Minibinder variants against a Pyrobaculum HEPN domain-containing protein

An arginine near the C-terminus of the target, a HEPN domain-containing protein from Pyrobaculum, marks this site. The starting 84-residue minibinder meets it with a salt bridge, backbone hydrogen bonds and nonpolar packing. All structures and binding changes here are computational predictions, not observations.

Target sequence: MREEALMWFREGIRDCKTAELLFNAGVYHSSAFYSHQAAEKVLKSLFYVFARREPPKRHNLLELYRELKQHGAELSPQLVDGLAVLTKYYATSRYPDAAGGPPSELFTKREAEYALEIAKELIRLASLIYGEGSC

Starting binder: MTEDEAIARLRAEYPDPLHDGGVLEIPLPRPFSEMTEEEVEDLRAMVRGLRAIMRSRGEEAIIQAMPVKDAQGRPVNRIRIFID

Backbone model:
Amino acid sequence: MREEALMWFREGIRDCKTAELLFNAGVYHSSAFYSHQAAEKVLKSLFYVFARREPPKRHNLLELYRELKQHGAELSPQLVDGLAVLTKYYATSRYPDAAGGPPSELFTKREAEYALEIAKELIRLASLIYGEGSC
Amino acid sequence: MTEDEAIARLRAEYPDPLHDGGVLEIPLPRPFSEMTEEEVEDLRAMVRGLRAIMRSRGEEAIIQAMPVKDAQGRPVNRIRIFID
């Protein structure tokens, strides 16, 4: 149970570090994508802690959080808003027609920075549960 | 901060961590999002210490943390710890 949670959490940290490298390189759409992946993996790790089972095979961060909340997980309203924003960024970062153009041209530095900040905050909070980890 | 130092501080400042239904508020040097990694590691040590204290009392608990905000949604220099 704890081993599986840590596996997901550490993969989330790796995705967050990837998002930061891409952000620093100016590749903002990919940075936002990996920020979403980091958040998804951290939330999935928490299923082993709060629900004591493997995570569902979902990508929607709000759906993951809603189920975790039923098992006692608590996130601030601002962080929940951030998860909603990341969900939107995930959709627009993958599909050119959803973004109204190529994703590489439609993401701003500010959007990628916000996505990265949300992923980092989630990791910081989860690191208190696991006693380790940073982005 | 070492885990032993964290345990000592917890026992001195929060001798009954289940008092208010398992909710503690710990002061922060700055808003949580602005804390340095060293400051966050001190907070991790406090939570590890709290878990060790709960285990020594035969209690298994999930410990979560939530930064406190004022009525206007602005961060304050406190974090709320939930023991469940």

That arginine, Arg124, shares a target helix with Leu125, Ser127 and Leu128, while Val49 and Phe50 form a second patch. Each trial changes one binder residue in the reference, the best design so far.

Trial 1. The change p.Gln64Thr replaces a strand 2 glutamine that rests against target Phe50. The variant underperforms the starting design in silico. It yields no reliable pose, so contacts cannot explain the result, though a short, branched side chain may reach Phe50 poorly.

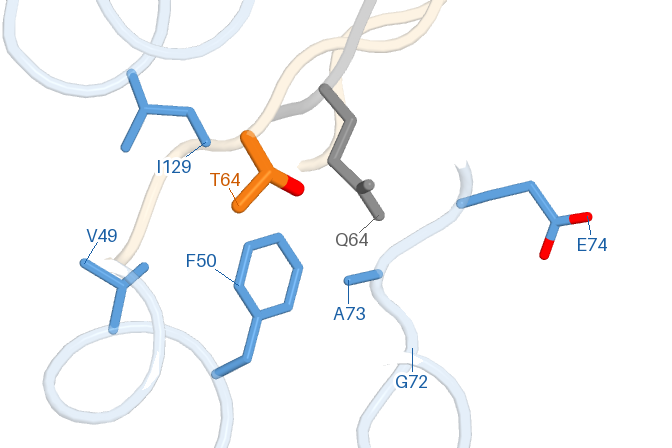
The p.Gln64Thr site, with the old side chain gray, the new one orange and target residues, including Val49 and Phe50, blue. Only one of the repeated predictions is pictured each time, with dashes for its possible hydrogen bonds; a bond that most other predictions lack is treated as absent in the text.

Trial 2. In helix 2, p.Val47Thr alters a valine that only grazes target Leu128. By the model, this variant is more likely to bind, and it becomes the reference. Thr47 packs against Leu128 and hydrogen-bonds to its backbone, suggesting that a hydroxyl adds a polar anchor without adding bulk.

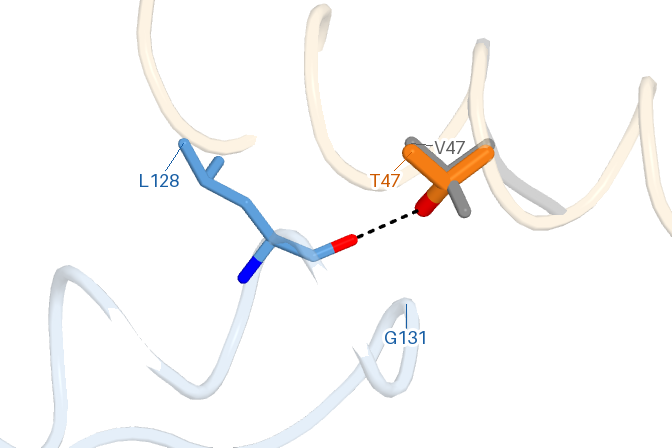
The change p.Val47Thr beside target Leu128 and Gly131, with the old binder laid onto the new pose.

Trial 3. Binder Phe32, a loop residue lying across target Arg124, Leu125 and Leu128, undergoes p.Phe32Leu. The result underperforms the reference in silico. Leu32 keeps the first two partners and makes a backbone hydrogen bond to Arg124, but loses Leu128, which binder Ala65 now touches. The ring's broader coverage probably matters in this reference.

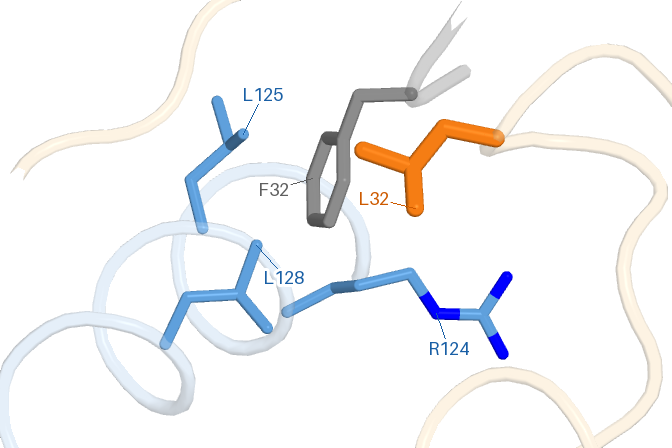
The change p.Phe32Leu with target Arg124, Leu125 and Leu128.

Trial 4. With p.Arg44Leu, helix 2 exchanges an arginine that hydrogen-bonds to target Ser127 and the Gly133 backbone and lies along Gly131 and Glu132. The model rates binding far less likely. No dependable pose emerges, plausibly because leucine has neither the reach nor the hydrogen-bond donors to hold the end of the target helix.

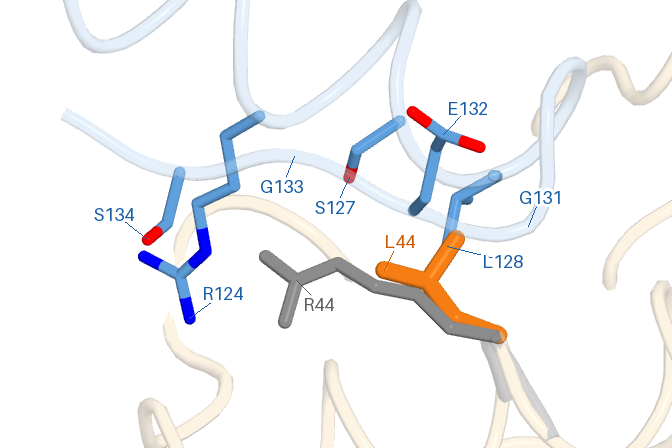
The p.Arg44Leu variant laid onto the earlier pose, near target Ser127, Gly131, Glu132 and Gly133.

Trial 5. The change p.Phe32His swaps the loop ring that covers target Arg124, Leu125 and Leu128. In silico, it underperforms by a wide margin. The binder sits differently, with His32 hydrogen-bonded to the backbone of target Ala98. A smaller, more polar ring may be too little to keep this version of the binder in place.

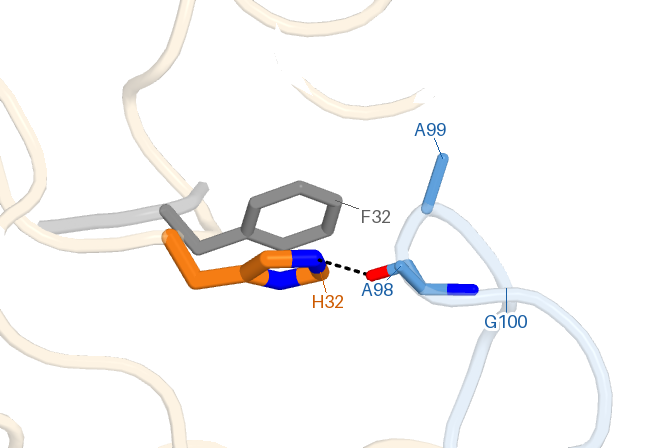
The change p.Phe32His near target Ala98, Ala99 and Gly100, with the old binder laid onto the new pose.

Trial 6. Binder Leu43 in helix 2 leans on target Leu128, and p.Leu43Ile substitutes its isomer. Binding is far less likely, by the model. Ile43 still meets Leu128, binder Ala65 joins it, and Gln64 bonds to the target Gly72 backbone. However, binder Arg51 and Ile62 leave target Arg2 and Arg52, respectively, and binder Lys69 loses its salt bridge to Glu74. Branching nearer the backbone may shift the helix enough to disturb distant contacts.

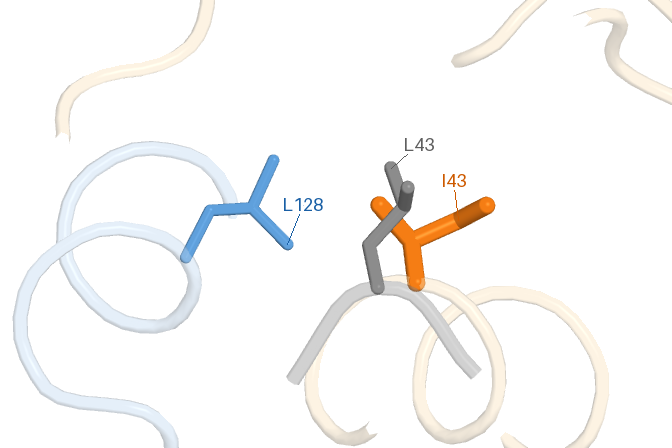
The change p.Leu43Ile beside target Leu128.

Trial 7. A loop aspartate with no lasting target contact is the subject of p.Asp20Leu. The variant outperforms the reference in silico and replaces it. Leu20 also stays off the target, while binder Ala65 gains contact with target Leu128, and Met66 with Ala73. The effect is presumably indirect.

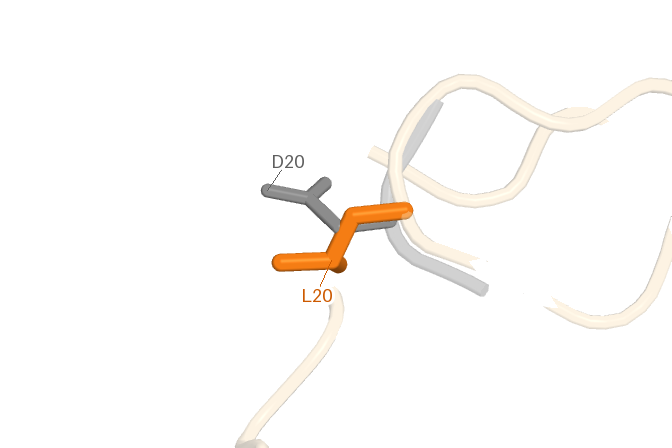
The p.Asp20Leu site, with no target residue close enough to draw.

Trial 8. Back in helix 2, p.Thr47Gln replaces the threonine that touches target Leu128 and bonds to its backbone. The model finds this design much less likely to bind and cannot place it with confidence. Glutamine can also donate hydrogen bonds, so its extra length is the likelier problem.

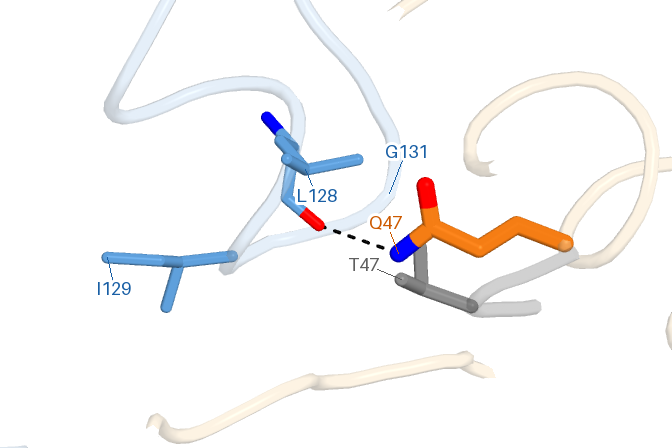
The change p.Thr47Gln with target Leu128, Ile129 and Gly131.

Trial 9. In strand 3, p.Phe82Val shrinks a residue that has no consistent target partner. Binding becomes more likely, by the model, and the change is carried forward. Val82 has no steady partner either, so the contacts leave the gain unexplained.

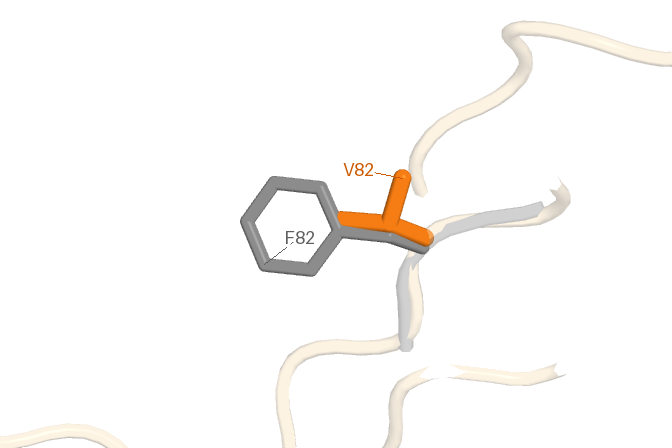
The p.Phe82Val site, with no target residue within drawing range.

Trial 10. Its strand neighbor, also without stable target contact, receives p.Ile83Pro. This design outperforms in silico and becomes the reference. The Pro83 backbone hydrogen-bonds to target Arg52, which gives up its contact with binder Ile62 and its salt bridge with Asp84. Binder Met66, Pro67 and Val68 gain packing against target Leu125, Leu128 and Glu74, respectively. Removing isoleucine may let the strands settle more closely against the target.

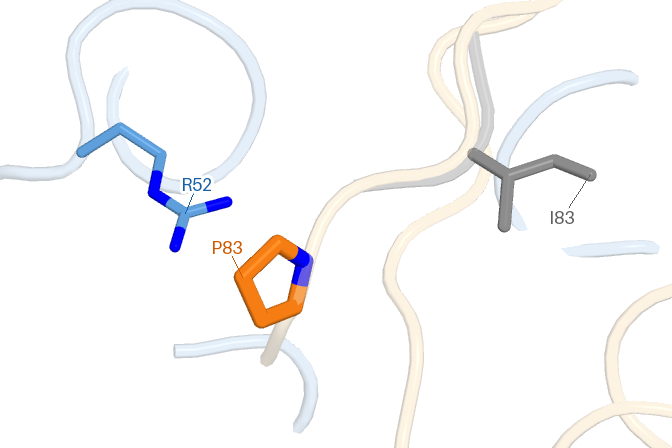
The change p.Ile83Pro beside target Arg52, with the old binder laid onto the new pose.

Trial 11. The change p.Phe32His recurs in the current reference, where Phe32 covers target Arg124, Leu125 and Leu128 and bonds through its backbone to Arg124. Predicted binding is about the same, and Phe32 stays. His32 retains everything except Leu128. The contrast with trial 5 suggests that the changes adopted since then make the pose less dependent on this ring.

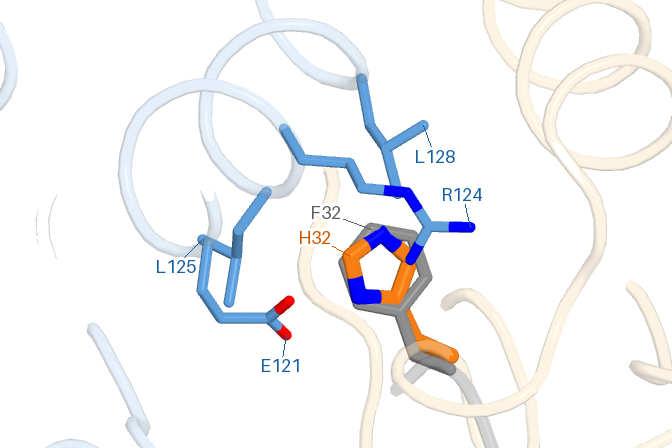
The change p.Phe32His with target Glu121, Arg124, Leu125 and Leu128.

Trial 12. On strand 2, p.Met66Arg puts a charge where methionine contacts target Phe50, Ala73, Glu74 and Leu125. The variant ties in silico and is not kept. Arg66 retains only Phe50 among these and bonds to the target Gly72 backbone, while binder Val68 leaves Glu74. The new hydrogen bond may offset the lost packing.

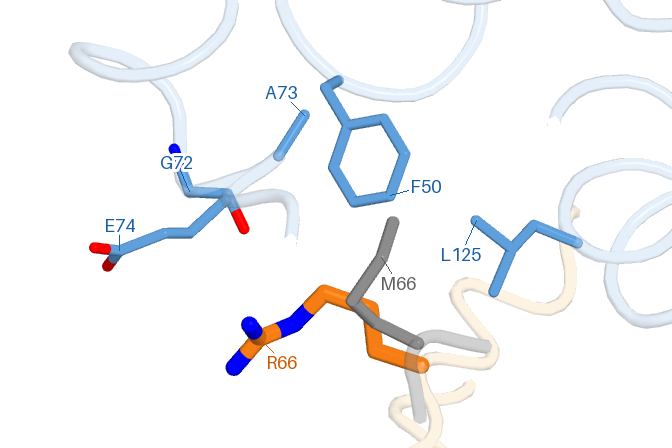
The change p.Met66Arg among target Phe50, Gly72, Ala73, Glu74 and Leu125.

Trial 13. Binder Asn77 in strand 3 just brushes target Leu128, and p.Asn77Phe enlarges it. The model sees little difference, so the reference stands. Phe77 packs against Leu128, but binder Arg44, Ala65 and Met66 lose contact with target Glu132, Leu128 and Ala73, respectively. Packing seems to be redistributed without net benefit.

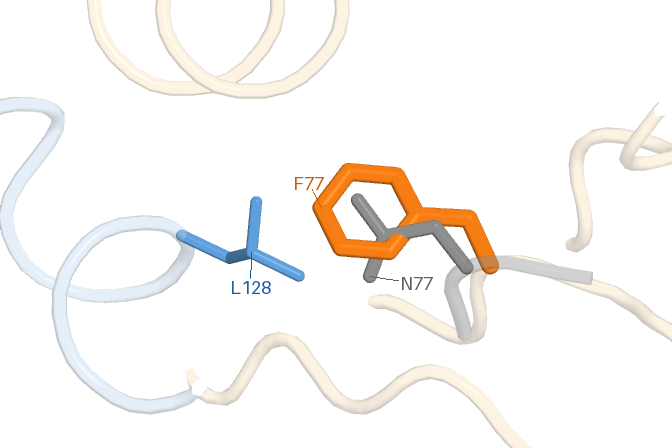
The change p.Asn77Phe beside target Leu128.

Trial 14. At the binder's C-terminus, p.Asp84Glu lengthens an aspartate that hydrogen-bonds to the backbones of target Met1 and Arg2. The variant is about as likely to bind, by the model, and is set aside. Glu84 keeps the Arg2 bond and trades Met1 for a bond from its own backbone to target Arg52, apparently an even exchange.

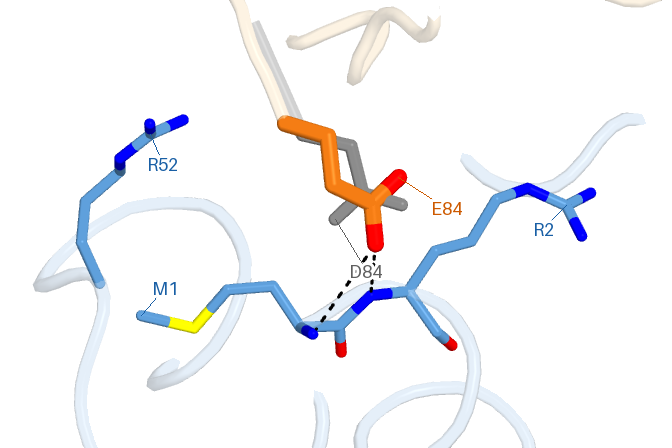
The change p.Asp84Glu with target Met1, Arg2 and Arg52.

Trial 15. The change p.Gln64Met replaces the glutamine that touches target Phe50 and now also bonds to the Val49 backbone. Performance in silico is level, and Gln64 remains. Met64 packs against both residues without that bond; binder Ile62 gains target Arg2, and Met66 loses Ala73. Read alongside trial 1, this suggests that a long, unbranched shape matters more than polarity here.

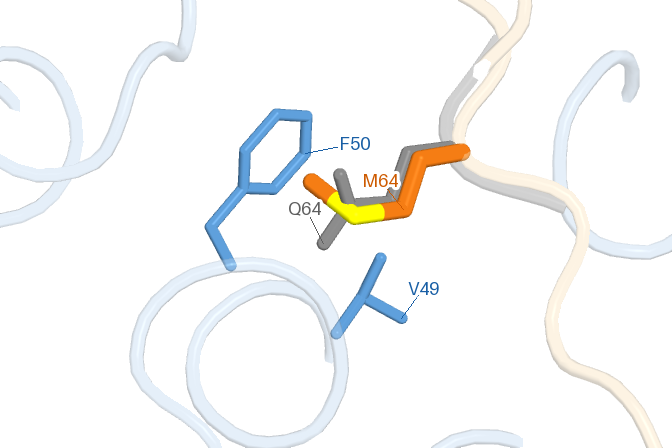
The change p.Gln64Met beside target Val49 and Phe50.

Trial 16. Binder Pro83, whose backbone bonds to target Arg52, undergoes p.Pro83Glu. The computed outcome is essentially unchanged, leaving the reference in place. Glu83 keeps that bond but forms no salt bridge with the arginine, which may be why its charge adds nothing.

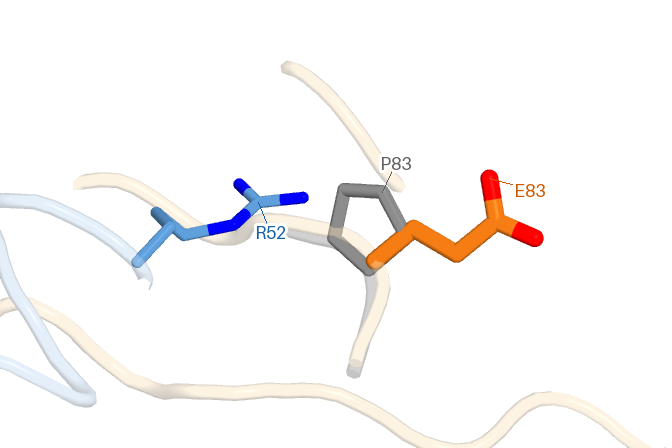
The change p.Pro83Glu beside target Arg52.

Trial 17. With p.Pro83Ala, a methyl group replaces the ring of the same Arg52-bonded proline. The variant roughly matches the reference in silico and is not adopted. The backbone bond persists, and binder Ile62 regains target Arg52. Since proline, glutamate and alanine fare alike, the gain in trial 10 probably owes more to losing isoleucine than to proline's rigidity.

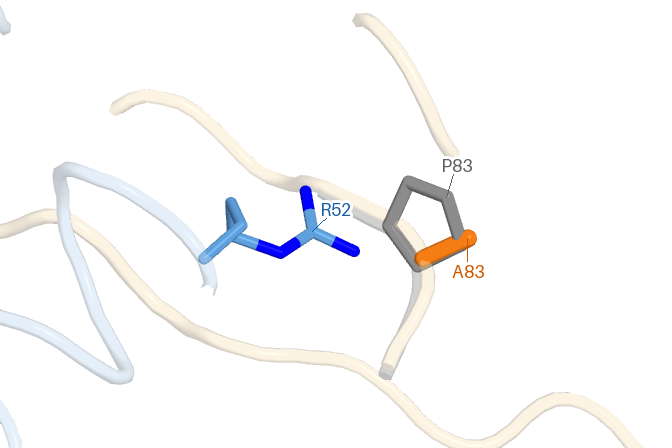
The change p.Pro83Ala beside target Arg52.

The best design overall comes from trial 10 and carries p.Asp20Leu, p.Val47Thr, p.Phe82Val and p.Ile83Pro. It far outperforms the start in silico, and its interface is predicted with confidence.

Final binder: MTEDEAIARLRAEYPDPLHLGGVLEIPLPRPFSEMTEEEVEDLRAMTRGLRAIMRSRGEEAIIQAMPVKDAQGRPVNRIRIVPD

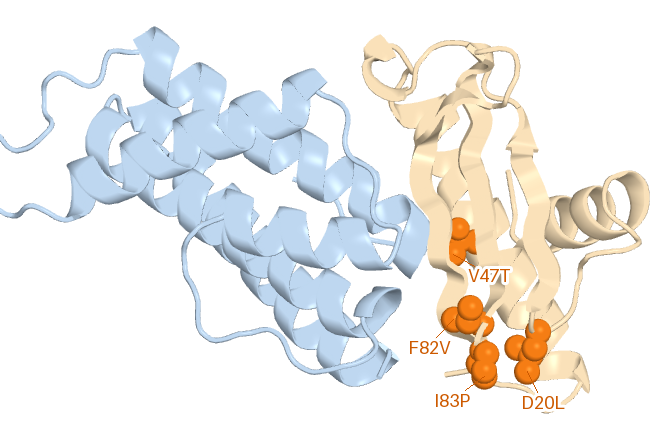
The whole final complex, with the target pale blue, the binder pale orange and side chains that differ from the start as orange spheres.

The predictions favor a binder that grips the target from Arg124 through Glu132. Target Arg124 takes a salt bridge from binder Glu37, packing from Val40 and backbone bonds from Phe32 and Met35. Binder helix 2 does best with leucine at 43 against target Leu128, a long hydrogen-bond donor such as arginine at 44, and a small hydroxyl-bearing threonine at 47. Phenylalanine is the most dependable choice at 32, with histidine tolerated only in the later design.

On the binder's strands, the model prefers a long, unbranched side chain at 64 against target Phe50, and a residue at 83 that lets the backbone reach target Arg52. Positions 66, 77 and 84 accept the alternatives tried, while Leu20 and Val82 help without steady target contact. The predictions argue against β-branching at 43 or 64, leucine at 32 or 44, glutamine at 47 and isoleucine at 83.